Scientist: This site on a putative pterin-4-alpha-carbinolamine dehydratase from Spongiibacteraceae mixes charged, aromatic and aliphatic side chains along strands and loops. How does an antibody Fv cover the greasy parts while satisfying the polar groups it buries?

Target: MSEIAALSDTEVQARLESHNEWALQGSKLYRRLVFEDFVHAFGFMTQIAIVAEKIDHHPEWANVYRTVDIYLTTHEAGGVSERDFELLEKIEHLIGDR

Starting Fv: VH: EVQLLESGGGVVQPGGSLRLSCAASGFTFSKYDMNWVRQAPGRGLEWVSAIGFKGDKTYYADSVKGRFTISRDNSKNTLYLQMNSLRAEDTAVYYCAKYPLDIVKSGGDDALAYWGQGTLVTVSS VL: DIVMTQSPLSLPVTPGEPASISCRSSQSLVSILGASELDWYLQKPGQSPQLLIYLVAFRYSGVPDRFSGSGSGTDFTLKISRVEAEDVGVYYCMQTLQYPFTFGQGTRLEIK

Predicted complex (target, then binder):
């Protein structure tokens, strides 16, 4: 069933020490982003979508106006996996390029 | 550095009026929602009012609706609270407070990260 | 209005020991975005409140990693893994799901 193993909560918390703008929320990595306006929020989501499709790993997310909530989890692992941290780091790269 | 400085507190009789100001510096005031929070002597925190960054949306605690008016002047980087029909239970230190510094990097647009030092309002007969 | 209830209201702690503060809301704090809208503040003696934790679990800049938050829905917890003398003060939870925003009653943490 799961080819990719879920990380323990302890392992996730240890990894998050170097990614302190993300938190573990109910077996998912979570971050809220707030942008200048809707166009900037939606544009950034588009940049994430391109990266997510390239690595075939997609966020669970929602947008209201200039706020974007992003959840990363690996359904087939039943929790957070290395795939989630891969996407996390690509999202952080996109934030840093702004 | 972000600074918020409240002023306008003082002693006033019940039924009187007072206008509080909060002078803001160290950030682009016009991009941030602003809040008033109060604390009665020896008591806990009570959120009072908020205003959107454009000044077009305002919100109030039930205890102050109809008596208090929040406003802002983005050209002067100043937040205001007009308090009318004051009551003894309005006696408190009043703080202004704002969102975290970095909109994109903070992740929390409703969190009150910066607080002024407060201004005391005393309503006594 | 959403009522926020903290326990305990008074929390004497020996330095170096853990502390745990509970906050419960009268209704779910899960927003349409799916996150629980809960923050924690500390007011040290004679000071203005300061933000500790936002959105349940995010430590604000400069907050030591001995502070952690958890929970969802209606039940939330602030933990201090090893209490230090500088942690003395009153801790408040606050919901930002809907106006009016509301605080808990506060938990006074003291060194015994």
């Amino acid at each position: 069933m799961s080819e990719i193993a879920a990380l323990s909560d302890t392992e996730v918390q240890a990894r998050l020490e170097s990614h302190n703008e993300w938190a573990l929320q109910g077996s998912k990595l979570y971050r809220r982003l707030v942008f200048e306006d809707f166009v900037h929020a939606f544009g950034f989501m588009t940049q994430i979508a391109i990266v997510a499709e390239k690595i075939d790993h997609h966020p669970e997310w929602a947008n209201v106006y200039r706020t974007v909530d992003i959840y990363l989890t690996t359904h087939e692992a039943g929790g957070v996996s290395e795939r989630d941290f891969e996407l996390l780091e690509k999202i952080e790269h996109l934030i840093g390029d702004r | 550095e972000v600074q918020l400085l409240e002023s306008g507190g003082g002693v006033v009789q019940p039924g009187g009026s007072l206008r509080l100001s909060c002078a803001a510096s160290g950030f682009t005031f016009s991009k941030y929602d602003m809040n008033w929070v109060r604390q009665a002597p020896g008591r806990g925190l009570e959120w009072v009012s908020a205003i959107g960054f454009k000044g077009d949306k305002t919100y109030y605690a039930d205890s102050v609706k109809g008596r208090f008016t929040i406003s802002r002047d983005n050209s002067k980087n100043t937040l205001y609270l007009q308090m009318n029909s004051l009551r003894a239970e309005d006696t408190a230190v009043y703080y202004c407070a704002k969102y975290p510094l970095d909109i994109v990097k903070s992740g929390g647009d409703d969190a009150l990260a910066y607080w002024g030092q407060g201004t005391l309002v005393t309503v006594s007969s | 209005d959403i009522v926020m209830t903290q326990s305990p209201l008074s929390l004497p702690v020996t330095p170096g020991e853990p502390a745990s503060i509970s906050c419960r809301s009268s209704q779910s704090l899960v927003s349409i975005l799916g996150a629980s809208e809960l923050d924690w503040y500390l007011q040290k003696p004679g000071q203005s409140p300061q933000l500790l934790i936002y959105l349940v679990a995010f430590r604000y800049s400069g907050v030591p990693d001995r502070f952690s938050g958890s929970g969802s829905g209606t039940d939330f917890t602030l933990k201090i893994s090893r209490v230090e003398a500088e942690d003395v003060g009153v801790y408040y939870c606050m919901q930002t799901l809907q106006y009016p925003f509301t605080f808990g009653q506060g938990t006074r943490l003291e060194i015994k």

Colleague: The structures and outcomes here are all computed, so experiments might disagree. H: and L: mark the binder's heavy and light chains, unprefixed residues are the target's, and numbering is sequential along each chain. Each design is compared with the template, the best so far.

Scientist: H:F53, in CDR-H2, rests against R66. Would H:F53W be expected to raise or lower binding?

Colleague: Lower it, most likely, so the template stays. No reliable pose emerges; perhaps the larger ring fits poorly beside that target loop.

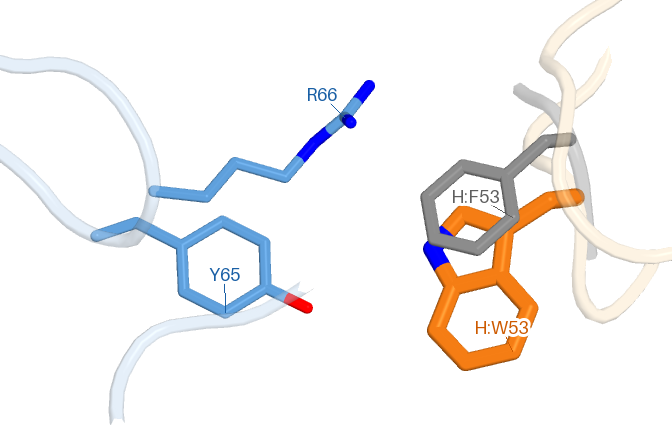
H:F53W near Y65 and R66, with the old side chain gray, the new one orange and target residues blue. Here and below, any dashes link polar atoms that lie close in one sampled model; the discussion ignores those that don't recur across predictions.

Scientist: L:L33, in CDR-L1, touches A62, N63, V64, T67 and D69. True or false: L:L33T would cost some binding.

Colleague: False; it gains predicted binding and becomes the template. Threonine touches A62 and D69, hydrogen-bonds to D69 and has a backbone hydrogen bond with Y71. A hydroxyl probably suits the nearby carboxylate better than a hydrocarbon does.

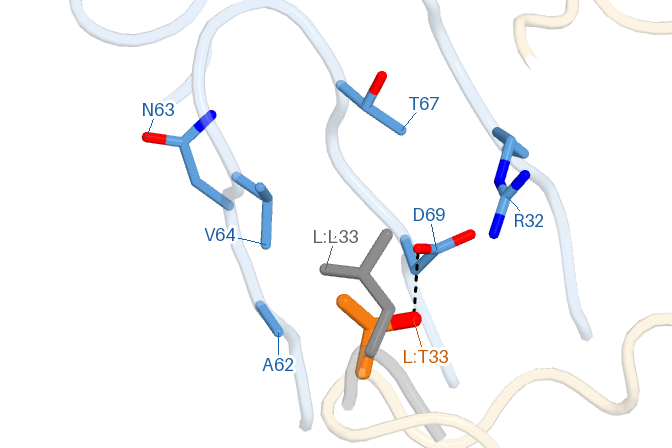
L:L33T with R32, A62, V64 and D69.

Scientist: L:A35 has a backbone hydrogen bond with Y71, while L:F58, in CDR-L2, lies against E21, W22, A23 and Y30. Summarise the consequence of L:A35S+L:F58W.

Colleague: Greatly reduced predicted binding, so neither is kept. Without a dependable pose or separate edits, I cannot say whether serine's polarity or tryptophan's bulk is responsible.

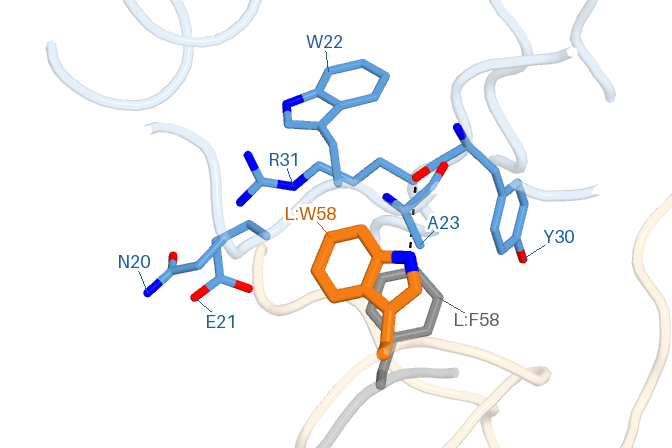
L:F58W with E21, W22, A23 and Y30.

Scientist: L:T33 touches A62 and bonds with D69 and Y71. Up, down or flat: binding after L:T33I?

Colleague: Sharply down in the prediction, so threonine stays. The complex cannot be placed confidently. Isoleucine keeps the branching but adds bulk and loses the hydroxyl, suggesting that the D69 bond matters.

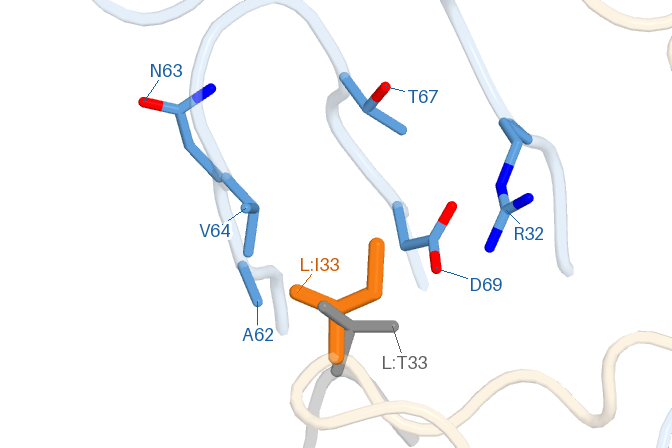
L:T33I with R32, A62, V64 and D69.

Scientist: H:K31, in CDR-H1, has no lasting target contact. After H:K31W, how well does the Fv bind?

Colleague: Better than before, the prediction says, and this becomes the template. Tryptophan leans on E36 and makes a backbone hydrogen bond with R66. Its broad ring plausibly offers a steadier surface than flexible lysine.

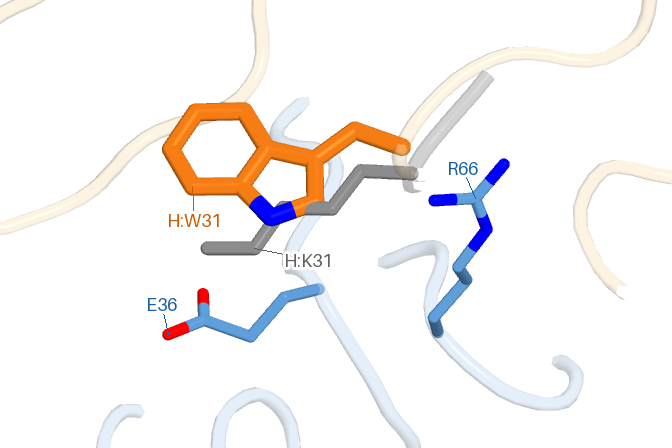
H:K31W near E36 and R66, with the old binder laid onto the new pose.

Scientist: H:D102, in CDR-H3, pairs backbone to backbone with V34, and L:F58 still covers E21, W22, A23 and Y30. What's the likely effect of H:D102P+L:F58I?

Colleague: A predicted gain, and both are carried forward. Proline keeps the backbone bond and adds contact with R32 and V34, while isoleucine retains E21 and Y30. Proline may stiffen the loop usefully, but neither edit can be credited alone.

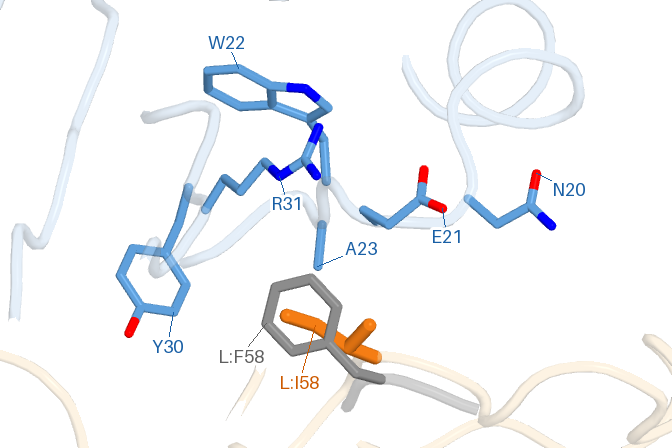
L:F58I with E21, W22, A23 and Y30.

Scientist: L:A35 now touches Y30 as well as bonding with Y71. Would L:A35F raise or lower binding?

Colleague: It is expected to lower it greatly, leaving the template unchanged. No convincing pose emerges. Possibly CDR-L1, as it stands, cannot accommodate the ring.

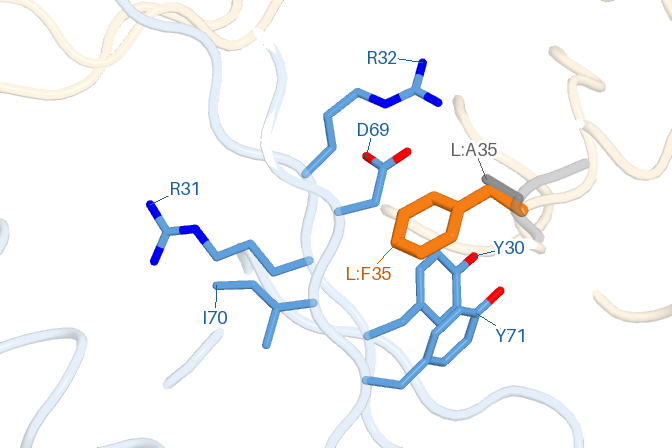
L:A35F with Y30, R32, D69 and Y71.

Scientist: H:P102 meets R32 and V34, and L:T33 meets A62, D69 and Y71. True or false: H:P102V+L:T33W would cost binding.

Colleague: True, much predicted binding is lost, and both are dropped. The pose is uncertain. Valine removes proline's constraint and tryptophan replaces a small hydrogen-bond donor with a large ring, so either could be responsible.

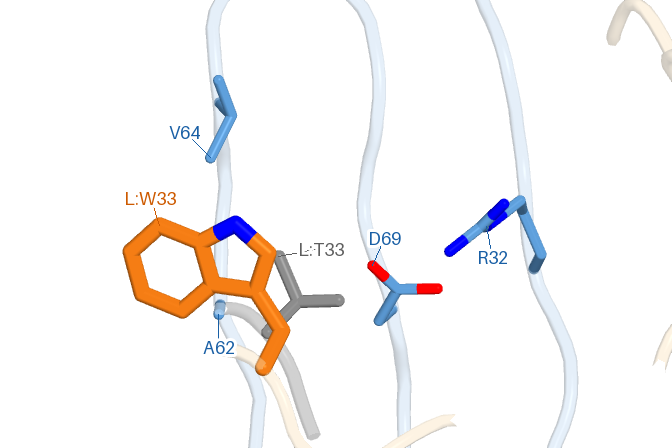
L:T33W with R32, A62, V64 and D69.

Scientist: L:A35 still contacts Y30 and Y71, while its neighbour L:S36 has no consistent target partner. Summarise the consequence of L:A35F+L:S36N.

Colleague: Enhanced predicted binding, giving a new template. Phenylalanine spreads across Y30, R31, R32, D69 and Y71, while asparagine only grazes Q25. Elsewhere, H:D33 gains a salt bridge with R66, H:S106 reaches R98, and L:L55 trades packing against Y30 for a backbone hydrogen bond with it.

Phenylalanine alone fares badly on the same template, so L:S36N makes the difference here, perhaps by shaping the loop to seat the ring. Its value without phenylalanine is unknown.

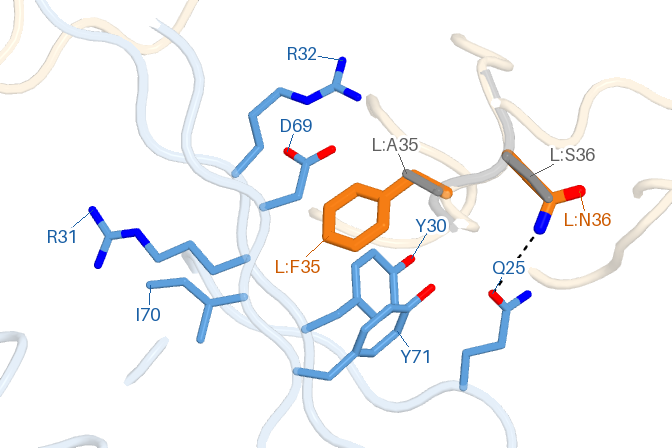
L:A35F+L:S36N with Q25, Y30, R32, D69 and Y71.

Scientist: H:D109, in CDR-H3, forms a salt bridge with R32 in the starting design but has no stable target contact in the template. Up, down or flat after H:D109T?

Colleague: Far down, as modelled, with no trustworthy pose, so aspartate stays. Target contacts don't explain this; it may support the loop's shape.

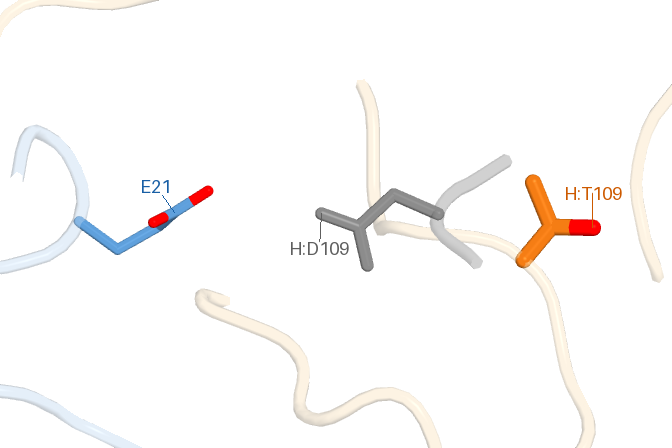
H:D109T with E21.

Scientist: L:A57, in CDR-L2, has a backbone hydrogen bond with Y30. How well does the Fv bind after L:A57S?

Colleague: Much less well, by prediction, so alanine remains. The docking becomes unreliable. Even one added hydroxyl may be awkward where the chains approach so closely.

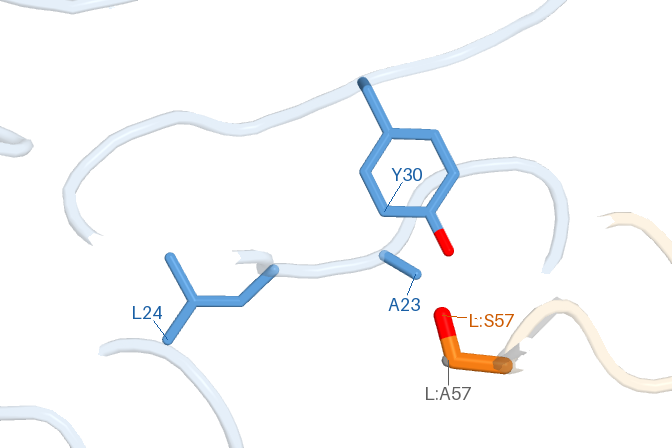
L:A57S near A23, L24 and Y30, with the variant laid onto the earlier design's pose.

Scientist: L:G34, in CDR-L1, makes a backbone hydrogen bond with Y71. What's the likely effect of L:G34S?

Colleague: No real change in predicted binding, and the template keeps glycine. Serine preserves the bond, so a small side chain seems tolerated without adding anything.

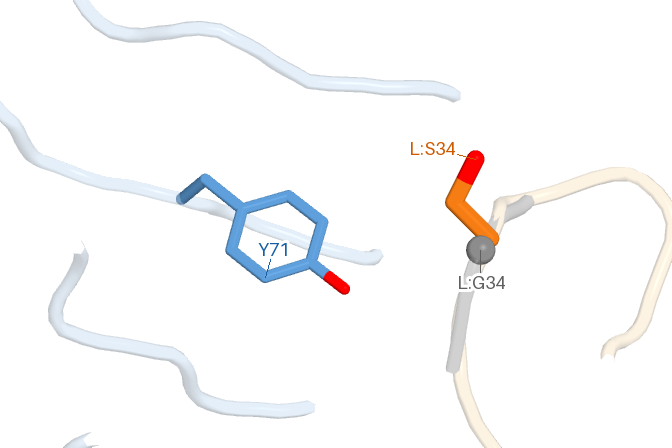
L:G34S with Y71.

Scientist: H:F53 lies against Y65 and R66. H:V104, in CDR-H3, touches L33, F35 and I95, with backbone hydrogen bonds to V34 and R98. Would H:F53E+H:V104I raise or lower binding?

Colleague: Lower it steeply, the prediction says, so neither is kept. There is no credible pose to inspect. Glutamate may sacrifice aromatic packing, or isoleucine may crowd the hydrophobic patch; this design cannot separate them.

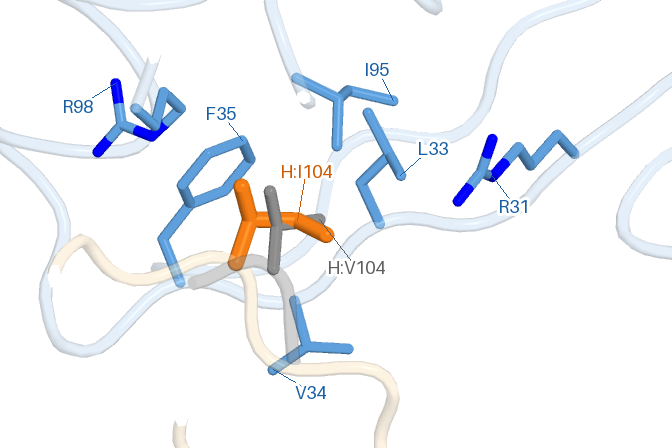
H:V104I with L33, V34, F35, I95 and R98.

Scientist: H:W31 rests on E36 and bonds with R66. True or false: H:W31N would cost binding.

Colleague: True, the predicted loss is large, and tryptophan stays. Asparagine, like the original lysine, makes no persistent contact, which suggests that the ring's reach and surface matter.

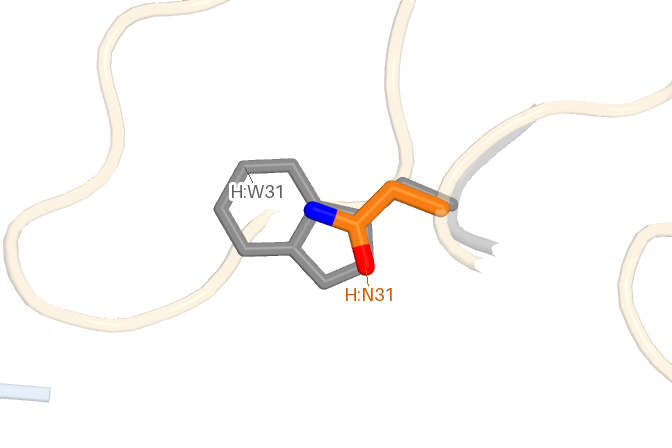
H:W31N, with the old binder laid onto the new pose and no target residue close enough to draw.

Scientist: H:Y99, in CDR-H3, has no regular contact with the target. Summarise the consequence of H:Y99F.

Colleague: Enhanced predicted binding, and it is kept. Phenylalanine makes no steady contact either. H:P102 regains packing against R32 and V34, which had lapsed, while the H:D33 salt bridge with R66 and the H:V104 hydrogen bond with R98 disappear. These mixed changes don't clearly explain the gain; removing the hydroxyl may let the loop settle differently.

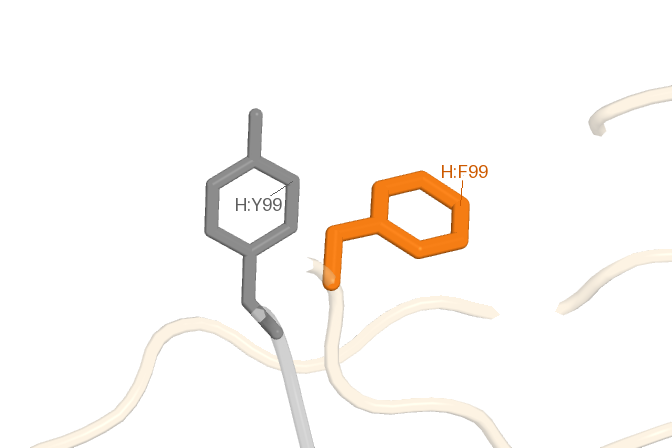
H:Y99F, with no target residue close enough to draw.

Scientist: Which design is best overall?

Colleague: The one carrying H:K31W+H:Y99F+H:D102P+L:L33T+L:A35F+L:S36N+L:F58I. It is predicted to bind far better than the start, with a confidently modelled interface.

Final Fv: VH: EVQLLESGGGVVQPGGSLRLSCAASGFTFSWYDMNWVRQAPGRGLEWVSAIGFKGDKTYYADSVKGRFTISRDNSKNTLYLQMNSLRAEDTAVYYCAKFPLPIVKSGGDDALAYWGQGTLVTVSS VL: DIVMTQSPLSLPVTPGEPASISCRSSQSLVSITGFNELDWYLQKPGQSPQLLIYLVAIRYSGVPDRFSGSGSGTDFTLKISRVEAEDVGVYYCMQTLQYPFTFGQGTRLEIK

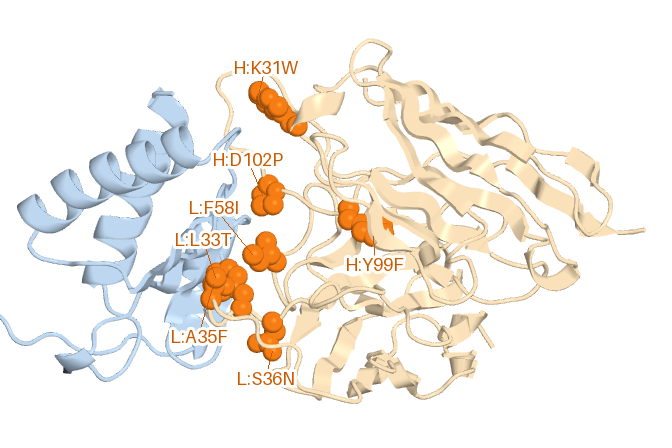
The whole final complex, with the target pale blue, the binder pale orange and side chains that differ from the start as orange spheres.

Scientist: What does this target want from a binder?

Colleague: In the heavy chain, the predictions favor backbone pairing with V34 through compact, nonpolar H:P102 and H:V104, the latter nestling against L33, F35 and I95. They also favor aromatic rings on the target's loops: H:W31 at E36, and H:F53 at Y65 and R66.

In the light chain, they favor a small hydroxyl at L:T33 for D69, and the L:F35 ring across the strands bearing Y30 and Y71, accompanied by L:N36. L:E37 supplies a salt bridge to R32, while L:L55 and L:A57 make backbone hydrogen bonds with Y30.

They disfavor large hydrophobic replacements for L:T33, enlarging H:F53, adding a hydroxyl to L:A57, and replacing H:W31 with a small polar residue. They also favor keeping H:F99 and H:D109, so a residue without steady target contact should not be assumed free to change.